# A nanobody against a TIGR03067 domain protein

The site poses a problem of mixed chemistry: hydrophobic strand residues lie beside loops carrying acidic and polar groups, so a binder must cover greasy surface without stranding charges. The target is a TIGR03067 domain-containing protein from a Planctomycetota bacterium. All structures and binding effects here come from computation, and none has been measured.

Target sequence: MLLLASLLALAAEPISEAGIKELKALEGDWHLERLDAEGQMTLISPNDPANRPVVAIKGTKWKIANNDKPVVVTLIDPSVTPKLIDLDLPNGDGKPNSREGIYRIEGDRLFICIHVGGGKERPAGFEKAGSEQTVQAVLIRRKD

Starting nanobody: EVQLVESGGGLVQAGGSLRLSCVASGIDIEYEFMAWYRQPPGNERDWVATIIGDSTFYADSVKGRFTVSRDNAKNTLYLQMNSLEPEDTATYYCWDLWDKIWGQGTLVTVSS

The predicted pose of the binder on its target:
Amino acid sequence: MLLLASLLALAAEPISEAGIKELKALEGDWHLERLDAEGQMTLISPNDPANRPVVAIKGTKWKIANNDKPVVVTLIDPSVTPKLIDLDLPNGDGKPNSREGIYRIEGDRLFICIHVGGGKERPAGFEKAGSEQTVQAVLIRRKD
Amino acid sequence: EVQLVESGGGLVQAGGSLRLSCVASGIDIEYEFMAWYRQPPGNERDWVATIIGDSTFYADSVKGRFTVSRDNAKNTLYLQMNSLEPEDTATYYCWDLWDKIWGQGTLVTVSS
Repeated sequence: MLLLASLLALAAEPISEAGIKELKALEGDWHLERLDAEGQMTLISPNDPANRPVVAIKGTKWKIANNDKPVVVTLIDPSVTPKLIDLDLPNGDGKPNSREGIYRIEGDRLFICIHVGGGKERPAGFEKAGSEQTVQAVLIRRKD
Repeated sequence: EVQLVESGGGLVQAGGSLRLSCVASGIDIEYEFMAWYRQPPGNERDWVATIIGDSTFYADSVKGRFTVSRDNAKNTLYLQMNSLEPEDTATYYCWDLWDKIWGQGTLVTVSS
């Protein structure tokens, strides 16, 4: 009875135990430091870091800036290479708006590369992040 | 179908001002990362300004002179360009990050 209930609970979870541990490690406030898009790296407020948009990570709900609807993490898997992350982006019509992506962590920085535009195609790696139908966000952990 | 339509470009003397508009349909710009890019004649597109929520960010070359804003009720993105210089001459494009959609552009020519 307990074993069956545990198996059913795990089967109902969209995120693995390793993914949940990863989200706990990521929890807290981050600044959007850089946005790579259209083959260009764009530094965000490099001379005024306190004015960078804040990404508040709390479990699967990631609030960007002052937006009233969070980005929702629907997959995070640190057990493969590249590490996987899927996001459900907010929109006005309330319909699912899923993007497949990859992520990596280097020190106090979190790199998230997602597919943008039409179709669904998870990025294969970081070599062309910010080009070829991808956008990369680089977050840096907020230091007060 | 997502569509972005820029307008407001034209010929202006150095030191002058223009306001560009980008009317969006098929998306709700309130939740998008929206940006302005520009393409000078014979050059690649360069980032100009981005708006995320109420936060705005600018390329160093336009900071203090250009202001990006939006009107969510009209689903319209704006770029107010002041103190224009000949180096600002370009086709200006509205851009939606999530759908990777460009408008067709509006030409701004700044004469010396």

Numbering is sequential along each chain and follows no antibody scheme.

## 1. Position 97

The candidate has methionine in place of Leu97, a CDR3 residue resting on the target's Leu35 and Val135. The modelled interface improves, making this the best design so far. Methionine keeps the same partners, and its flexible, unbranched chain may fit them more closely.

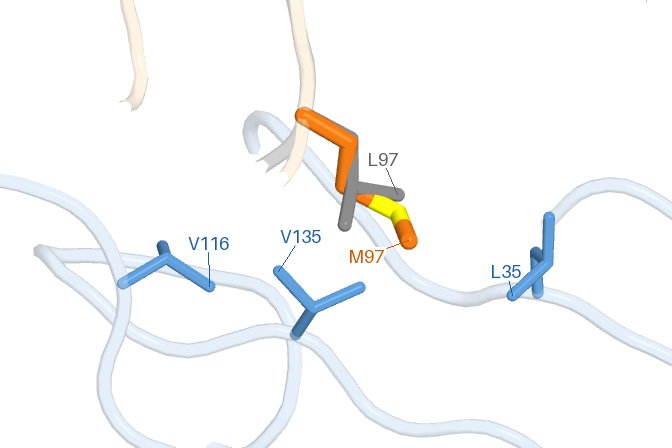
Methionine in place of Leu97 near target Leu35, Val116 and Val135, with the old side chain gray, the new one orange and target residues blue. Each close-up shows one of several predicted models, with close polar atoms joined by dashes; the text follows the consensus of the predictions, so the two can differ.

## 2. Positions 31, 53, 54 and 97

Leucine replaces Tyr31, lysine Gly53, serine Asp54 and asparagine Met97. In CDR1, Tyr31 lies against the target's Asn67, Lys69 and Pro90 and hydrogen-bonds to Asp68. In CDR2, Gly53 grazes target residues 65–67 and Asp54 hydrogen-bonds to Asn66, while Met97 covers the hydrophobic patch.

The calculation strongly disfavors the candidate. No reliable pose emerges, so blame cannot be assigned to any one mutation.

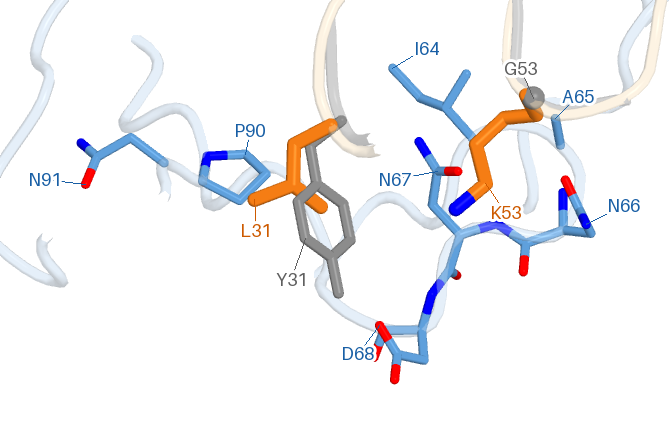
Leucine in place of Tyr31 and lysine in place of Gly53, laid onto the earlier pose near target residues 64–68, Pro90 and Asn91.

## 3. Positions 53, 57, 99 and 100

Threonine replaces Gly53, serine Phe57, and asparagine both Asp99 and Lys100. Gly53 makes little contact, and Phe57 in CDR2 leans on the target's Ile44 and Pro53. In CDR3, Asp99 pairs with target Arg99, while Lys100 pairs with Glu38 and touches Val116 and Gln133.

The combination is predicted to strengthen binding and becomes the best design so far. Thr53 meets the target's Ala65, Ser57 hydrogen-bonds to its Leu43 and Ser45 backbone, Asn99 bonds to Arg99, and Asn100 keeps Val116. Binder Ile27, Asp28 and Glu32 in CDR1 also engage target Asn91. These gains may outweigh the lost salt bridges, though no mutation can be credited alone.

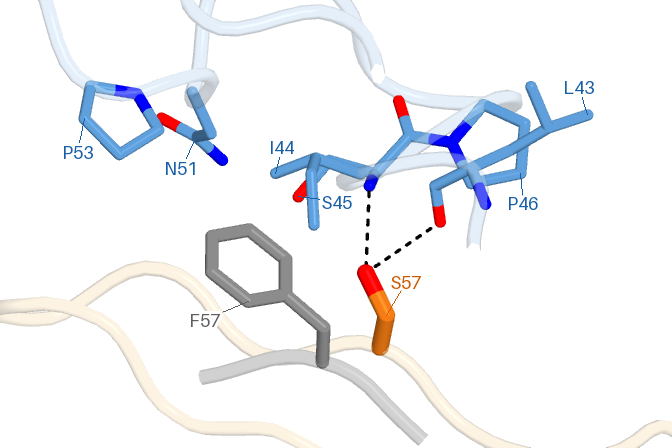
Serine in place of Phe57 beside target residues 43–46, Asn51 and Pro53.

## 4. Positions 27, 95, 97 and 100

Tyrosine replaces both Ile27 and Trp95, valine Met97, and aspartate Asn100. Ile27 touches the target's Asn91, Trp95 in CDR3 covers Ala37 and Glu38, Met97 meets Leu35 and Val135, and Asn100 meets Val116.

By the model, this candidate is far less likely to bind. It finds no dependable pose, leaving the cause unresolved.

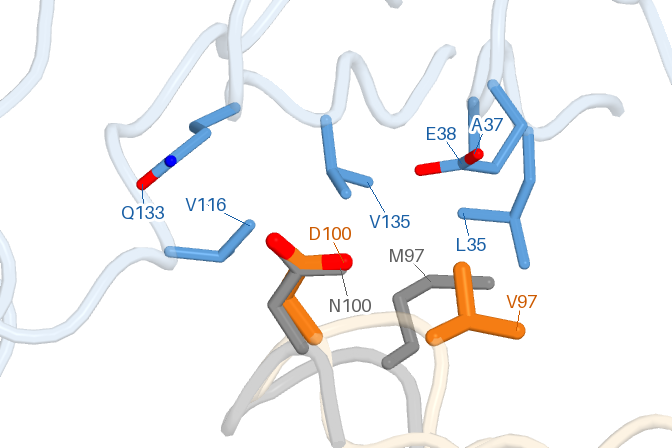
Aspartate in place of Asn100 and valine in place of Met97, laid onto the earlier pose near target Leu35, Glu38, Val116 and Val135.

## 5. Position 53

This candidate has leucine in place of Thr53, which sits against target Ala65. The mutation is expected to hurt badly. Leucine keeps Ala65 and reaches the target's Pro53, but CDR1 loses contacts with Asn91 and its hydrogen bond to Asp68. The extra bulk may displace that neighboring loop.

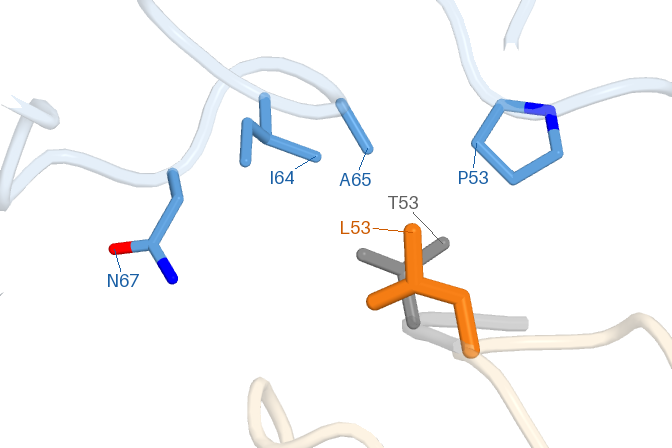
Leucine in place of Thr53 near target Pro53, Ile64, Ala65 and Asn67.

## 6. Position 55

Arginine goes in place of Ser55, a CDR2 residue that touches target Pro53 and hydrogen-bonds to Ser45 and the Asn51 backbone. The modelled interface deteriorates sharply. Arginine lies against Asn51 and Pro53 without those bonds, and CDR1 lets go of target Asn91. A long, charged chain probably fits poorly here.

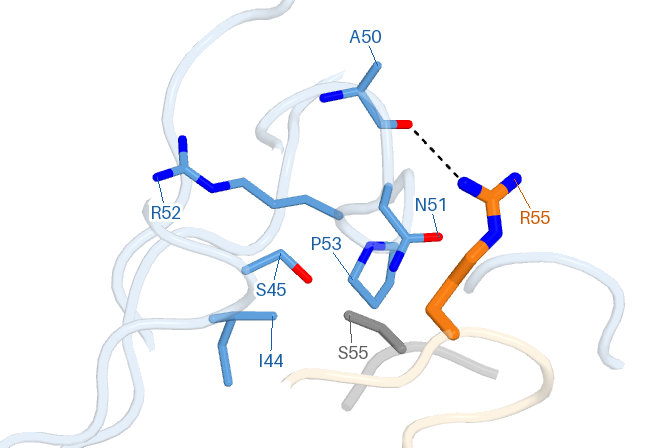
Arginine in place of Ser55 near target Ile44, Ser45 and residues 50–53.

## 7. Positions 33, 95, 97 and 100

Tryptophan replaces Phe33, alanine Trp95, leucine Met97 and glutamine Asn100. Phe33 in CDR1 nestles against the target's Leu32, Leu35 and Ile64, and the others cover its Ala37, Glu38, Leu35, Val135 and Val116.

Predicted binding weakens greatly. In a different pose, Trp33 lies on target residues 35–37 and Val135, Ala95 has no stable partner, Leu97 only brushes Ala37, and Gln100 touches Arg99 and Val116. Redistributing so much hydrophobic bulk may undo the original fit.

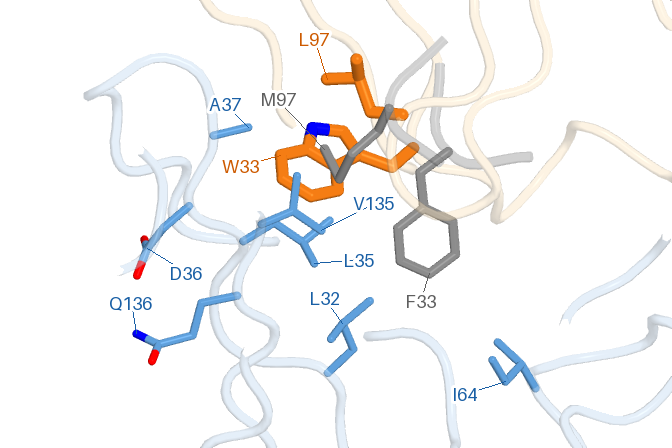
Tryptophan in place of Phe33 and leucine in place of Met97 near target Leu32, Leu35, Ala37, Ile64 and Val135.

## 8. Position 95

The mutation is arginine in place of Trp95, whose ring covers target Ala37 and Glu38. It is heavily disfavored by the calculation. Arginine forms a salt bridge with Glu38 and bonds to the target's Val116 backbone, but the pose shifts and CDR1 loses bonds to Asp68 and Asn91. An ion pair seems a poor substitute for the broad ring.

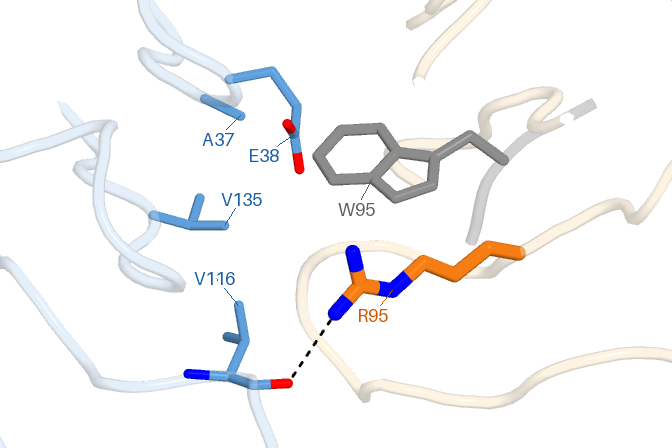
Arginine in place of Trp95 near target Ala37, Glu38, Val116 and Val135.

## 9. Position 57

Here isoleucine stands in place of Ser57, which hydrogen-bonds to the target backbone at Leu43 and Ser45. This is predicted to weaken binding. Isoleucine touches target Ile44 but has no polar group to offer the backbone, a likely cost, and CDR1 also loses its Asn91 contacts.

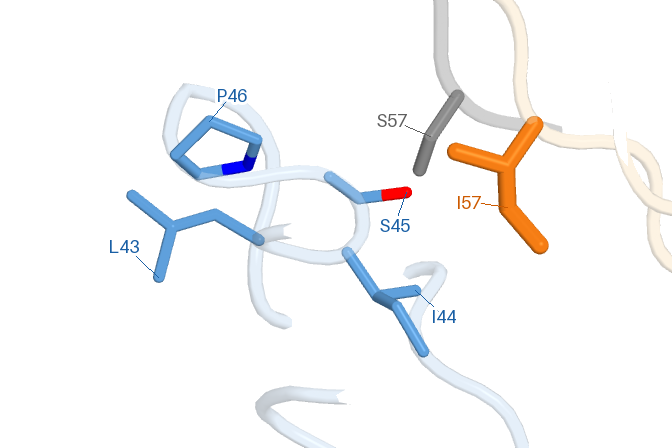
Isoleucine in place of Ser57 beside target Leu43, Ile44, Ser45 and Pro46.

## 10. Positions 33, 56, 57 and 95

Valine replaces Phe33, tryptophan Thr56, asparagine Ser57 and arginine Trp95. The two aromatics cover the target's Leu32, Leu35, Ile64, Ala37 and Glu38, while Thr56 and Ser57 in CDR2 bond to its Leu43–Ser45 stretch.

The model rates binding as much less likely. The pose shifts: Val33 retains only target Leu35, Trp56 skims Thr42, Asn57 bonds to the Met41 backbone, and Arg95 again pairs with Glu38. Arg95 is costly alone, so the others' effects remain unclear.

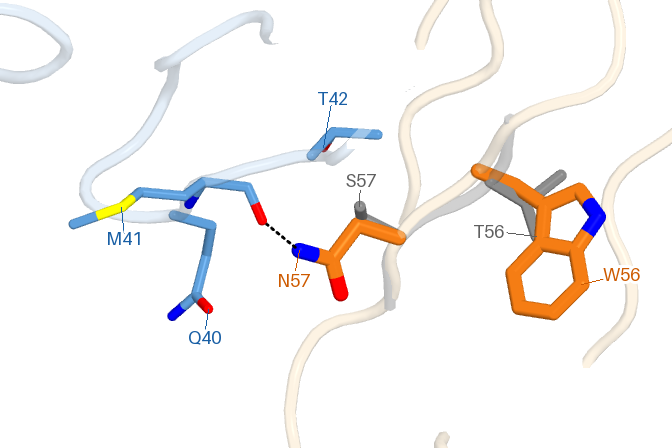
Asparagine in place of Ser57 and tryptophan in place of Thr56 near target Gln40, Met41 and Thr42, with the old binder laid onto the new pose.

## 11. Position 56

The candidate carries serine in place of Thr56, whose backbone bonds to target Ser45. Predicted binding is essentially unchanged, and threonine stays. Serine makes only glancing contact with Ser45, suggesting that neither the methyl group nor that bond is decisive.

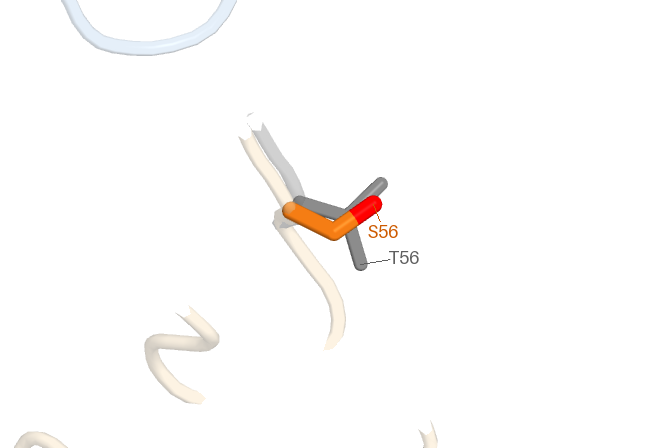
Serine in place of Thr56, with no target residue close enough to draw.

## 12. Position 57

Glutamine is tried in place of Ser57, the partner of the target's Leu43 and Ser45 backbone. The mutation is expected to help, and this becomes the best design so far. Gln57 lies along target Thr42 and Ile44 and bonds to both the backbone and side chain of Ser45, although binder residues 55 and 56 lose their Ser45 bonds. Glutamine probably gains by combining packing like isoleucine's with hydrogen bonding like serine's.

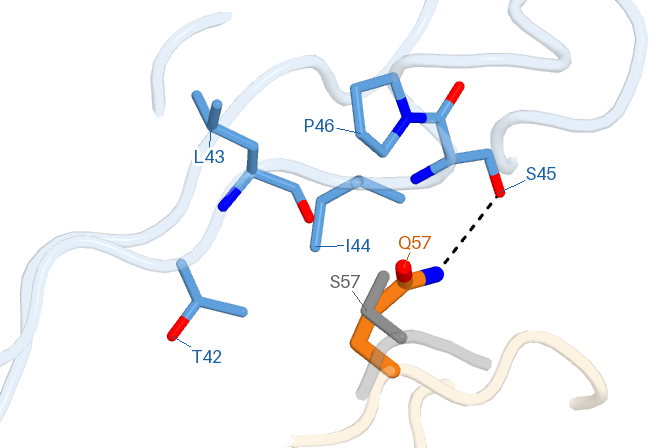
Glutamine in place of Ser57 beside target Thr42, Leu43, Ile44, Ser45 and Pro46.

## 13. Position 98

This candidate puts tyrosine in place of Trp98, a CDR3 residue that rests on target Leu89 and bonds through its backbone to Arg99. The modelled interface becomes much poorer. Tyrosine keeps both interactions, so the contacts do not explain the drop; its smaller ring may fill the space less well.

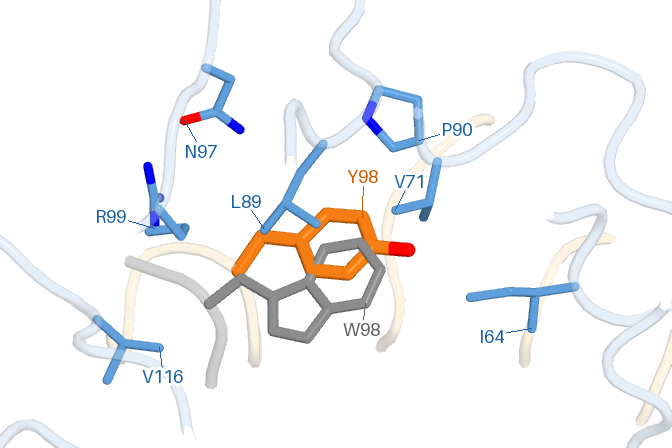
Tyrosine in place of Trp98 near target Ile64, Val71, Leu89, Pro90 and Arg99.

## 14. Position 99

Aspartate returns in place of Asn99, which hydrogen-bonds to the target's Arg99. The calculation disfavors this by a wide margin. The salt bridge re-forms, but CDR1 loses its hold on target Asn91. The charge may cost more to desolvate than the pairing repays.

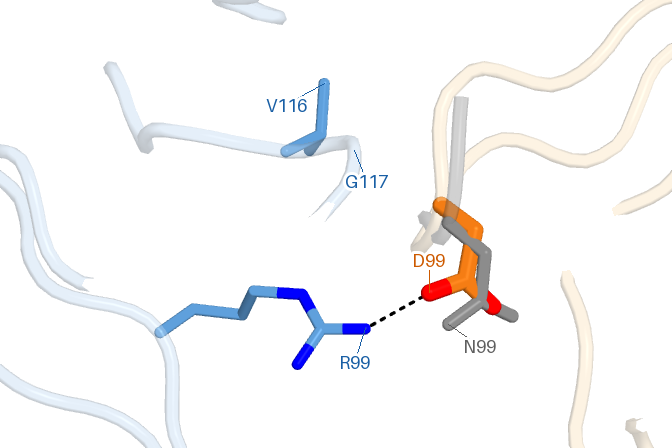
Aspartate in place of Asn99 near target Arg99, Val116 and Gly117.

## 15. Position 31

The mutation is lysine in place of Tyr31, which contacts the target's Asn67, Lys69 and Pro90 and bonds to Asp68. It is predicted to weaken binding severely. Lysine pairs with Asp68, but the ring's packing disappears, and binder Ile27 and Asp28 leave target Asn91. The ring probably helps seat CDR1.

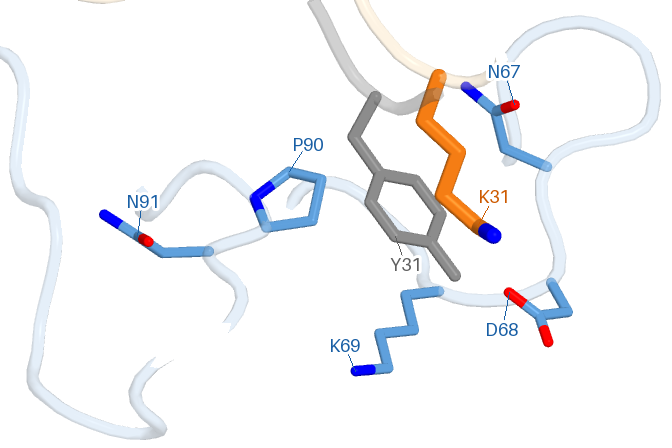
Lysine in place of Tyr31 near target Asn67, Asp68, Lys69, Pro90 and Asn91.

## The best design

Candidate 12 is the best overall, with a confidently modelled interface and a large predicted advantage over the start. It differs by Thr53, Gln57, Met97, Asn99 and Asn100.

Final nanobody: EVQLVESGGGLVQAGGSLRLSCVASGIDIEYEFMAWYRQPPGNERDWVATIITDSTQYADSVKGRFTVSRDNAKNTLYLQMNSLEPEDTATYYCWDMWNNIWGQGTLVTVSS

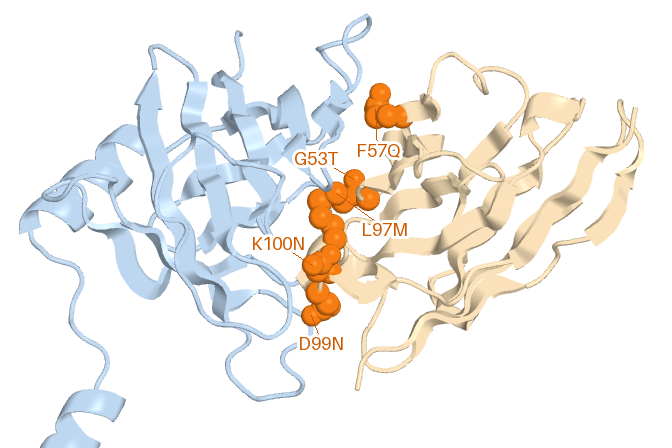
The whole final complex, with the target pale blue, the binder pale orange and side chains that differ from the start as orange spheres.

## What this target wants

The predictions favor hydrophobic cover for the target's strands: binder Phe33 and Met97 around Leu35, Trp95 over Ala37 and Glu38, and Trp98 on Leu89. Phe33 is never varied alone, so its case is less certain. In CDR1, they favor Tyr31 against target residues 67–69, with its neighbors engaging Asn91, a contact that many disfavored candidates lose.

Elsewhere they favor neutral polar side chains on the binder: compact ones at 53 and 55, glutamine at 57 to pack and hydrogen-bond, and asparagine at 99. They argue against leucine at 53, arginine at 55, isoleucine at 57 and a smaller ring at 98. Salt bridges added at 31, 95 or 99 all form in the models, yet each comes with much weaker predicted binding.